# Design review of a minibinder against flagellar protein FliT

Target, FliT: MSVHSISNAIRTLEDLLNGLDQAYWEANSLDRKDFFYDLISALHAELSELNKLSVQDHHLAYESVTEEFRAVRPKLSRLRKLVDDFALRSTTAARLENLINQTLVLMGRNSTAP

Starting binder: SLEKVLFKAVHIIEMRPGVTLEQVLRESRADIIRAGLDVEFVEEVIRRLYELLKAGKPDEAYQVYQEALRQ

The predicted pose of the binder on its target:
């Protein structure tokens, strides 16, 4: 259980949170700031639940635990497709695209097969 | 967590142009206490964020935010 473990999910979601924080601060409009805030809030909710788990369980397969996080999948997909339209610095945009791809894999049916 | 508390405060300041520092602190205090954070420290960070954001200095506010998270 390597790339889809709870440990990897926590790291990936924390990295995504950091990138979204940066994007929020770079955003030039209230609509974009509000969009990023919704994603950030959902990540905080998911990470809060994951951080309640015993460290010894972090090797187990990750599955999303909060409805709030699952509900933002469409917004993540939209951001990935439109990252250049959000007027972000090029390094921020590239980092976010990569982290969003990793996060969508964690959230979707691409987790460990039965 | 400190990040969630501070980021909510930032968002309130950004989305409510008429908000006063006292209102931001009042809305944040319960969250600070519930998170078990140092009230005096966090409110000082929020005050600095408020002043910088109101002064149109978001890059400096971001630095204050990041430094606070490293504590």
């Amino acid at each position: 259980m390597s790339v889809h473990s709870i440990s990897n999910a926590i790291r990936t979601l924390e990295d995504l949170l950091n990138g979204l924080d940066q994007a929020y601060w770079e955003a030039n409009s209230l609509d974009r700031k509000d969009f990023f805030y919704d994603l950030i809030s959902a990540l905080h909710a998911e990470l809060s639940e994951l951080n309640k788990l015993s460290v010894q369980d972090h090797h187990l397969a990750y599955e999303s635990v909060t409805e709030e996080f699952r509900a933002v999948r469409p917004k993540l997909s939209r951001l990935r497709k439109l990252v250049d339209d959000f007027a972000l610095r090029s390094t921020t945009a590239a980092r976010l695209e990569n982290l969003i791809n990793q996060t969508l894999v964690l959230m979707g049916r691409n987790s460990t097969a039965p | 967590s400190l990040e969630k508390v501070l980021f909510k405060a930032v968002h309130i300041i950004e989305m409510r142009p008429g908000v006063t520092l006292e209102q931001v602190l009042r809305e944040s205090r319960a969250d600070i206490i519930r998170a078990g954070l140092d009230v005096e420290f966090v409110e000082e960070v929020i005050r600095r964020l408020y002043e910088l954001l109101k002064a149109g200095k978001p890059d400096e506010a971001y630095q204050v935010y990041q430094e606070a998270l490293r504590q």

All structures and binding effects described here are computed estimates that await experimental confirmation.

## The helix 1 face

Trial 1 combined the binder mutations E3Y, H11L and Y65M, and the predicted effect on binding was unfavorable. In the starting design, binder H11 on helix 1 hydrogen-bonded to target Y24 and D34 and lay against Y37. Binder Y65 on helix 4 hydrogen-bonded to target D21 and rested on W25, while binder E3 touched target H44.

The variant could not be placed reliably on FliT. Leucine and methionine cannot reproduce those hydrogen bonds, which may explain the loss, although no mutation was isolated. The starting design remained the template, meaning the best design so far and the basis for the next trial.

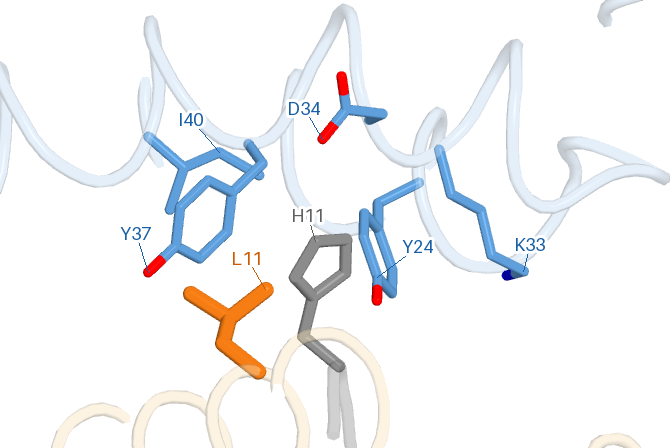
Binder H11L is shown with target Y24, D34 and Y37, with the old side chain in gray, the new one in orange and target residues in blue. These views use one predicted model apiece and draw its polar contacts as dashes; the description keeps to bonds found in a majority of the models.

In trial 2, the E3D variant was predicted to bind about as well as the template. Binder E3 had rested against target H44, with its negative charge close to that of target D21. The shorter aspartate only grazed target L17 and H44. Reduced repulsion may have offset reduced packing, and the mutation was not carried forward.

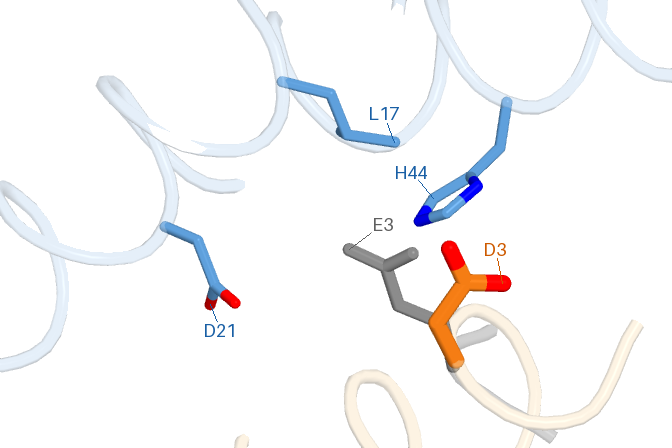
Binder E3D is shown with target L17, D21 and H44.

Trial 3 introduced K8W, V10Q and H11W, and in the model this variant engaged FliT far less strongly than the template did. Along helix 1, binder K8 had brushed target Y37, binder V10 had lain against target W25, and binder H11 had bridged target Y24 and D34. No dependable binding arrangement emerged. The bulky tryptophans may have crowded the interface, and polar glutamine may have suited the W25 ring poorly. All three mutations were dropped.

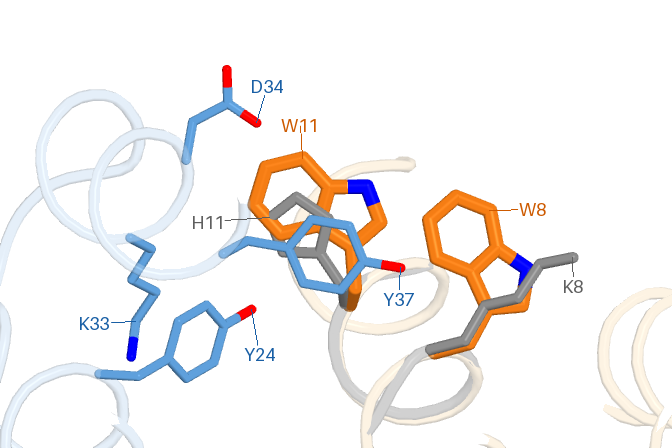
Binder H11W and K8W are overlaid on the template's pose beside target Y24, D34 and Y37.

## Helix 4 and the surface around target D21 and W25

Trial 4 tested F7Y, A61S and Y65S, and computationally this binder compared very unfavorably with the template. Binder F7 had nestled among target D21, Y24, Y37 and I40, while binder A61 and Y65 both touched target W25. The variant's position on FliT was uncertain. Hydroxyls at positions 7 and 61 may have been costly to bury, and serine at 65 lacks the reach and surface of tyrosine. The template was kept.

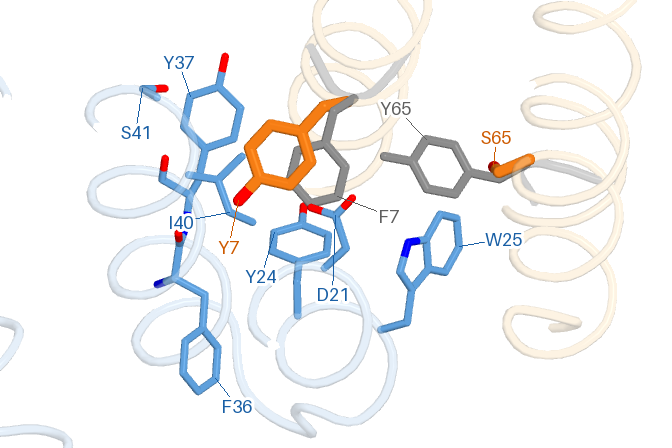
Binder F7Y and Y65S are overlaid on the template's pose near target D21, Y24, W25, Y37 and I40.

The Y62L variant of trial 5 was predicted to be a better binder than the template. This helix 4 position lay against target W25 both before and after the mutation, so the contacts alone did not explain the gain. A nonaromatic side chain may simply have fitted more comfortably beside the indole ring. The variant became the template.

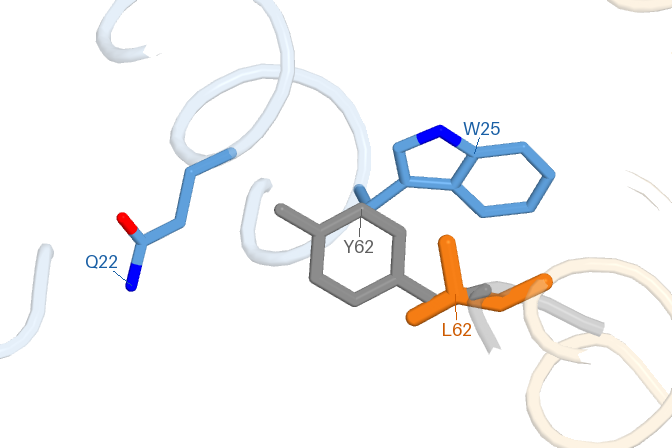
Binder Y62L is shown with target Q22 and W25.

Trial 6 assessed E3D, A61M and Y65M together, and modelled binding was much weaker than the template's. No reliable pose was found. Because E3D had been neutral alone, suspicion fell on helix 4. Methionine may have been too large for the space that binder A61 occupied against target W25, and Y65M removed the hydroxyl that had bonded to target D21. None of the mutations was retained.

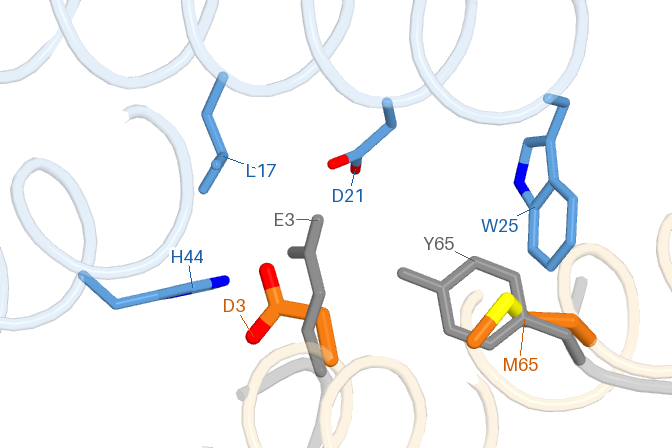
Binder E3D and Y65M are shown with target L17, D21, W25 and H44.

Trial 7 brought together F7R, K8I and Y65H, with a strongly unfavorable predicted effect. In this template, binder F7 touched target D21, Y24, W25, Y37 and I40, and binder K8 leaned on target Y37. The variant had no well-defined placement. Burying a charge in the largely nonpolar site around position 7 was a plausible cost, as was histidine at 65 falling short of target D21, but the effects could not be separated. The template stood.

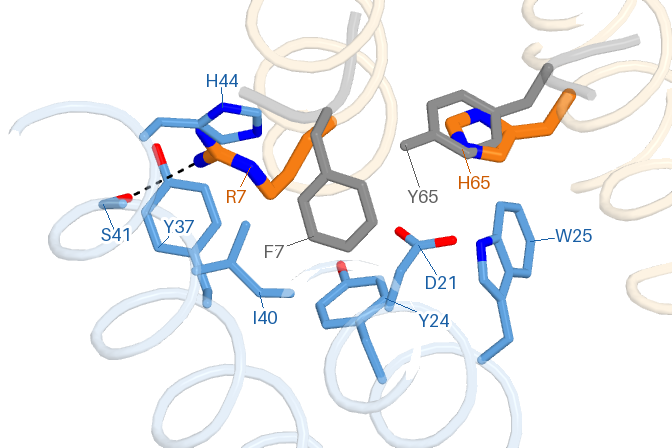
Binder F7R and Y65H are shown with target D21, Y24, W25, Y37 and I40.

## Helix 1 against target Y24, K33, D34 and Y37

In trial 8, the E14H variant was expected to bind more avidly than the template. Binder E14 had formed a salt bridge with target K33 and a hydrogen bond with target Y24. Histidine gave up the salt bridge, kept the hydrogen bond and the contact with K33, and added packing against Y24. This suggested that a polar ring against the tyrosine was worth more than the charge pair, for which water competes at a protein surface. E14H joined Y62L in the template.

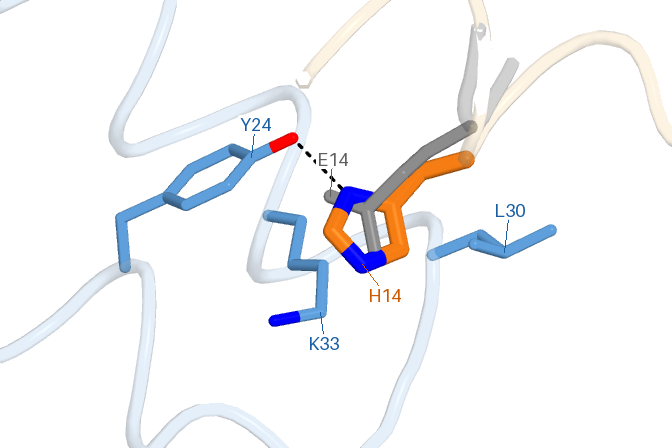
Binder E14H is shown with target Y24, L30 and K33.

The K8R variant of trial 9 engaged the target far less strongly in the prediction than the template did. Lysine and arginine both made only glancing contact with target Y37, but the binder shifted on FliT, and binder M15 lost its contact with target D34. The charge was unchanged, so the larger guanidinium group may have disturbed how helix 1 sat, though the local contacts did not show how. Lysine was kept.

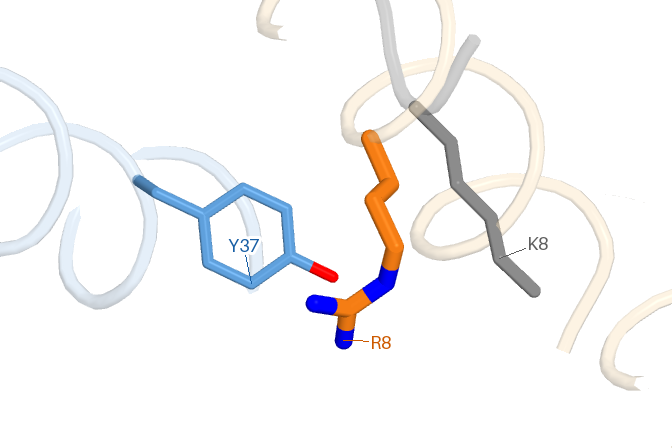
Binder K8R is shown beside target Y37.

Trial 10 carried H11M, L53F and L62V, and its computed binding compared very poorly with the template's. No trustworthy pose resulted. Methionine lacks the ring nitrogens through which binder H11 could bond to target Y24 and D34. Near target W25, binder L53 on helix 3 became bulkier while binder L62 became shorter. Either region could have caused the loss, and the variant was set aside.

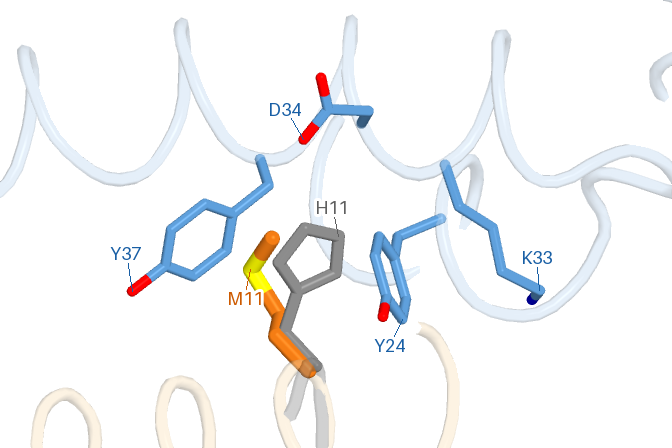
Binder H11M is overlaid on the template's pose among target Y24, K33, D34 and Y37.

Trial 11 tested H11Y alone, and the variant was predicted to be a much worse binder than the template. It could not be positioned with confidence. Tyrosine is aromatic and can hydrogen-bond, but its hydroxyl sits farther from the backbone than histidine's nitrogens, so it probably could not serve target Y24 and D34 together. Binder H11 stayed.

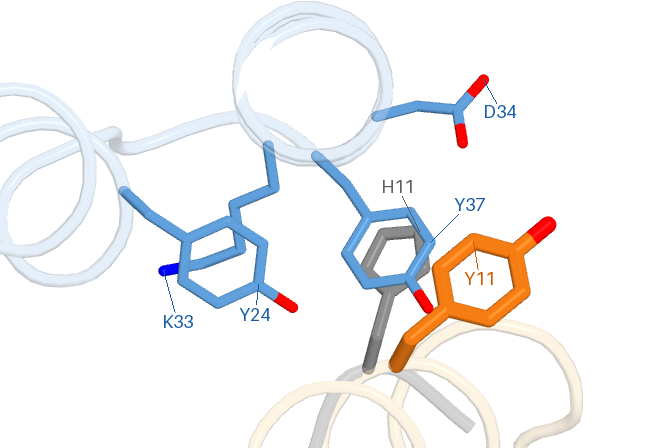
Binder H11Y is overlaid on the template's pose beside target Y24, K33, D34 and Y37.

## Charges around target D21

When Y65R was assessed in trial 12, predicted binding was weaker than the template's. Binder Y65 had hydrogen-bonded to target D21 and lain against both D21 and W25. Arginine formed a salt bridge with D21 but lost that packing. Elsewhere, binder L53 gained contact with target W25, while binder A61 lost it and binder F7 drew away from target D21. The charge pair apparently did not repay the loss of the ring, and tyrosine was retained.

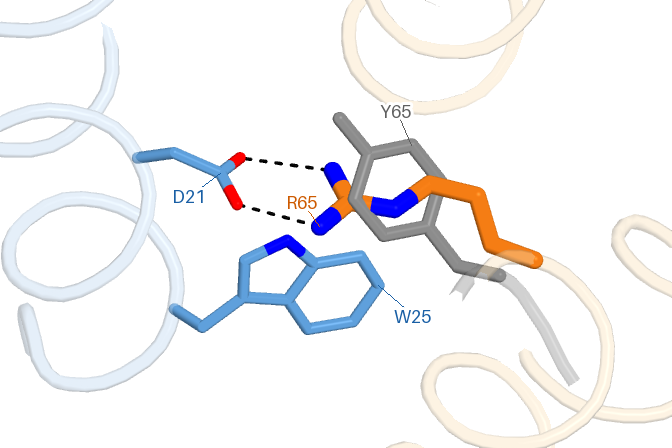
Binder Y65R is shown with target D21 and W25.

Trial 13 combined E3K, K8R and M15G, and the computed effect on binding was unfavorable. Binder K3 replaced the repulsion from target D21 with a salt bridge, hydrogen-bonded to target N18 and lay against L17. Binder R8 only skimmed target Y37. Glycine at 15 gave up methionine's packing on target L30 and D34, and it also tends to loosen helices.

Since K8R alone had been very damaging, a benefit from E3K could have been masked, but this trial did not establish one. The template was unchanged.

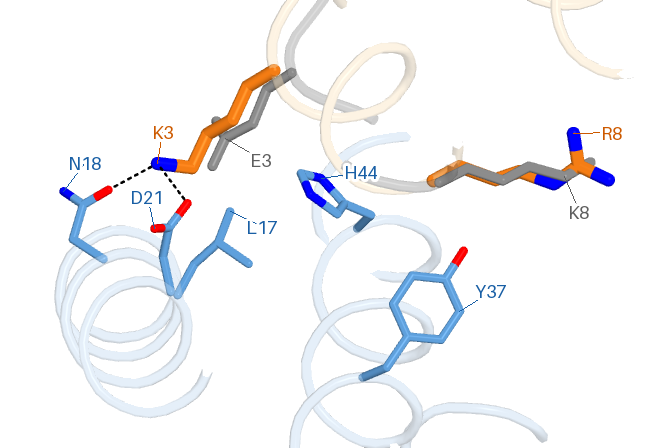
Binder E3K and K8R are shown with target L17, N18, D21, Y37 and H44.

## Packing around the target's aromatic side chains

In trial 14, the variant with F7L, H11T and A61I was expected to bind far less avidly than the template. Its placement was unresolved. Threonine was probably too short to span target Y24 and D34, and isoleucine may have crowded target W25. Leucine also reshaped the surface that binder F7 had presented to target Y24, Y37 and I40, though its share of the loss was unknown. The mutations were discarded.

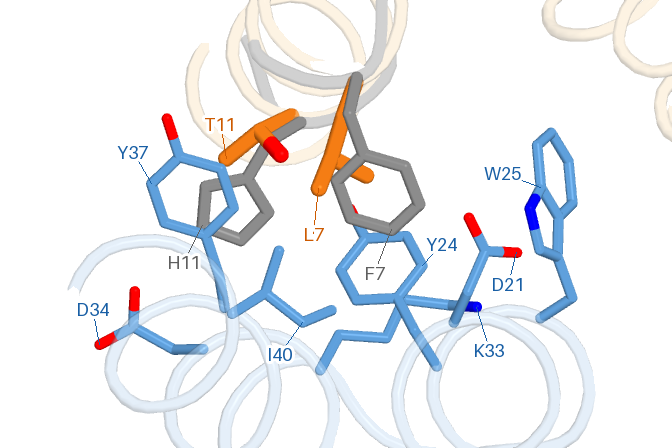
Binder F7L and H11T are overlaid on the template's pose near target Y24, D34, Y37 and I40.

Trial 15 made the single mutation K8M, and the modelled variant engaged FliT much less strongly than the template did. No credible pose remained, a result that the slight contact between binder K8 and target Y37 did not explain. Arginine had preserved the charge and methionine roughly the shape, yet neither had substituted for lysine, which stayed in the template.

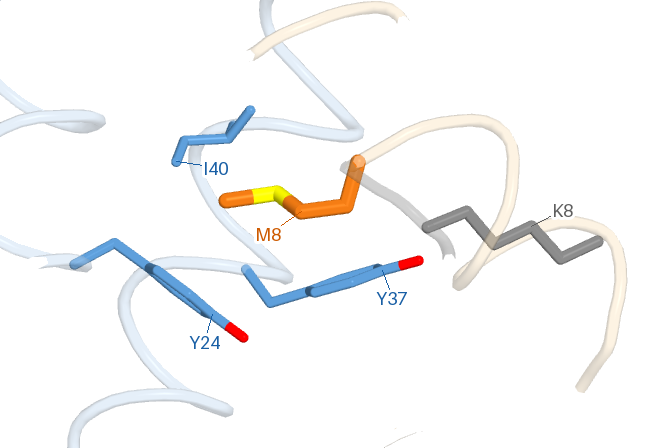
Binder K8M is shown with target Y24, Y37 and I40.

Computationally, the binder carrying L53F in trial 16 bound very unfavorably compared with the template. Binder L53 had only just reached target W25 from helix 3, and the variant yielded no reliable complex. A larger, rigid ring may have disturbed the binder's own helix packing or the space available to W25. Leucine was kept.

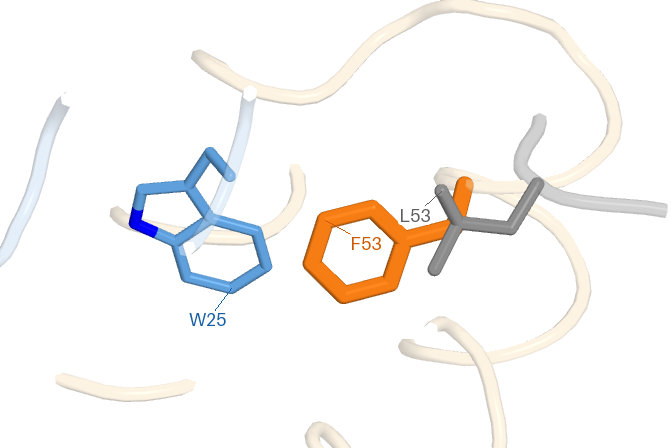
Binder L53F is shown beside target W25.

Trial 17 introduced F7I, V39T and L62R, giving a variant predicted to be a better binder than the template. Binder I7 kept contact with target Y24 and Y37 but gave up D21 and I40, while binder V10 gained contact with target Y24. Binder R62 lay against target W25, as leucine had. Position 39 on helix 3 made no steady contact with FliT before or after.

The smaller residue at 7 may have let helix 1 settle against Y24, and arginine can pair well with an indole through its aliphatic chain and flat, charged tip. No mutation could be credited separately, and all three entered the template.

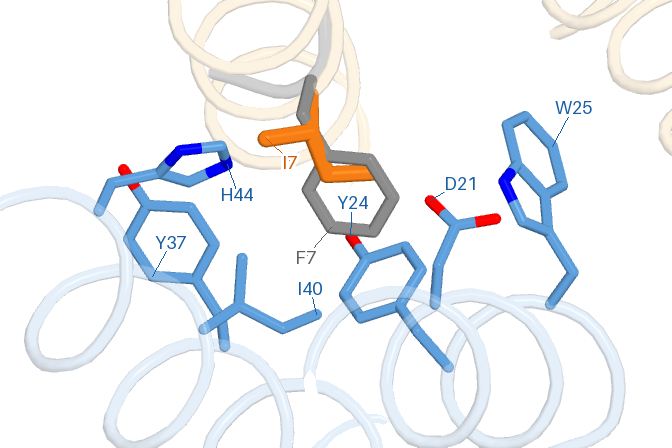
Binder F7I is shown with target D21, Y24, Y37 and I40.

Trial 18 assessed K4T, H11Y and M15V, and the variant was predicted to bind less strongly than the template. Binder T4 kept lysine's contact with target H44 and added a hydrogen bond to it. Binder Y11 still bonded to target D34 and touched Y37, but lost histidine's hydrogen bond to Y24 and its packing against Y24 and K33. Binder V15 no longer held target L30 or D34. These losses seemed to outweigh the new bond, and the template was retained.

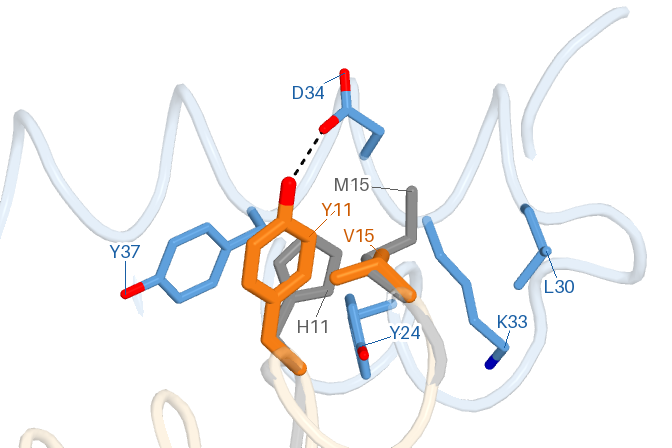
Binder H11Y and M15V are shown with target Y24, L30, K33, D34 and Y37.

## The whole interface

The best design overall was the variant from trial 17, which differed from the start by F7I, E14H, V39T and Y62R. It was predicted to bind far better than the starting design, and its interface was modelled with confidence.

Final binder: SLEKVLIKAVHIIHMRPGVTLEQVLRESRADIIRAGLDTEFVEEVIRRLYELLKAGKPDEARQVYQEALRQ

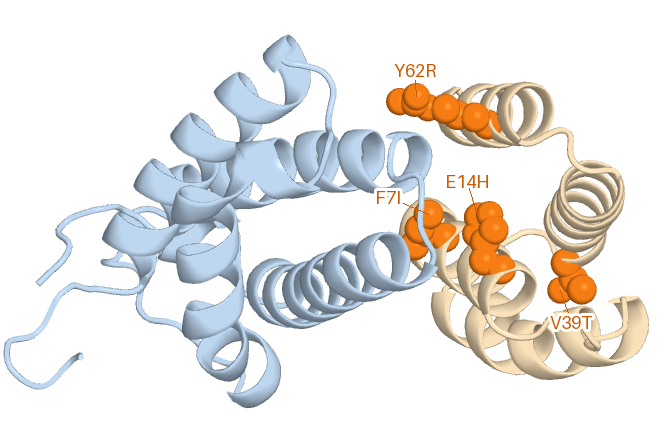
The final complex is shown with FliT in pale blue, the binder in pale orange and the side chains that differ from the start as orange spheres.

On helix 1, the predictions favored compact polar rings around target Y24: binder H11 bridging it to target D34, and binder H14 bonding to it while resting on target K33. Nonpolar side chains flanked them, with binder I7 on target Y24 and Y37, binder V10 on target Y24 and W25, and the long binder M15 reaching target L30 and D34. On helix 4, they favored surrounding target W25 with a small alanine at 61, leucine or arginine at 62, and a tyrosine at 65 that also hydrogen-bonded to target D21.

The clearest changes to avoid, each predicted to weaken binding on its own, were H11Y, Y65R, L53F, K8R and K8M, even though binder positions 8 and 53 hardly touched FliT. Enlarging binder A61 or shortening binder M15 also looked unfavorable, though only in combination with other mutations. Overall, the predictions favored close packing and well-placed hydrogen bonds around target Y24 and W25 over salt bridges gained at their expense.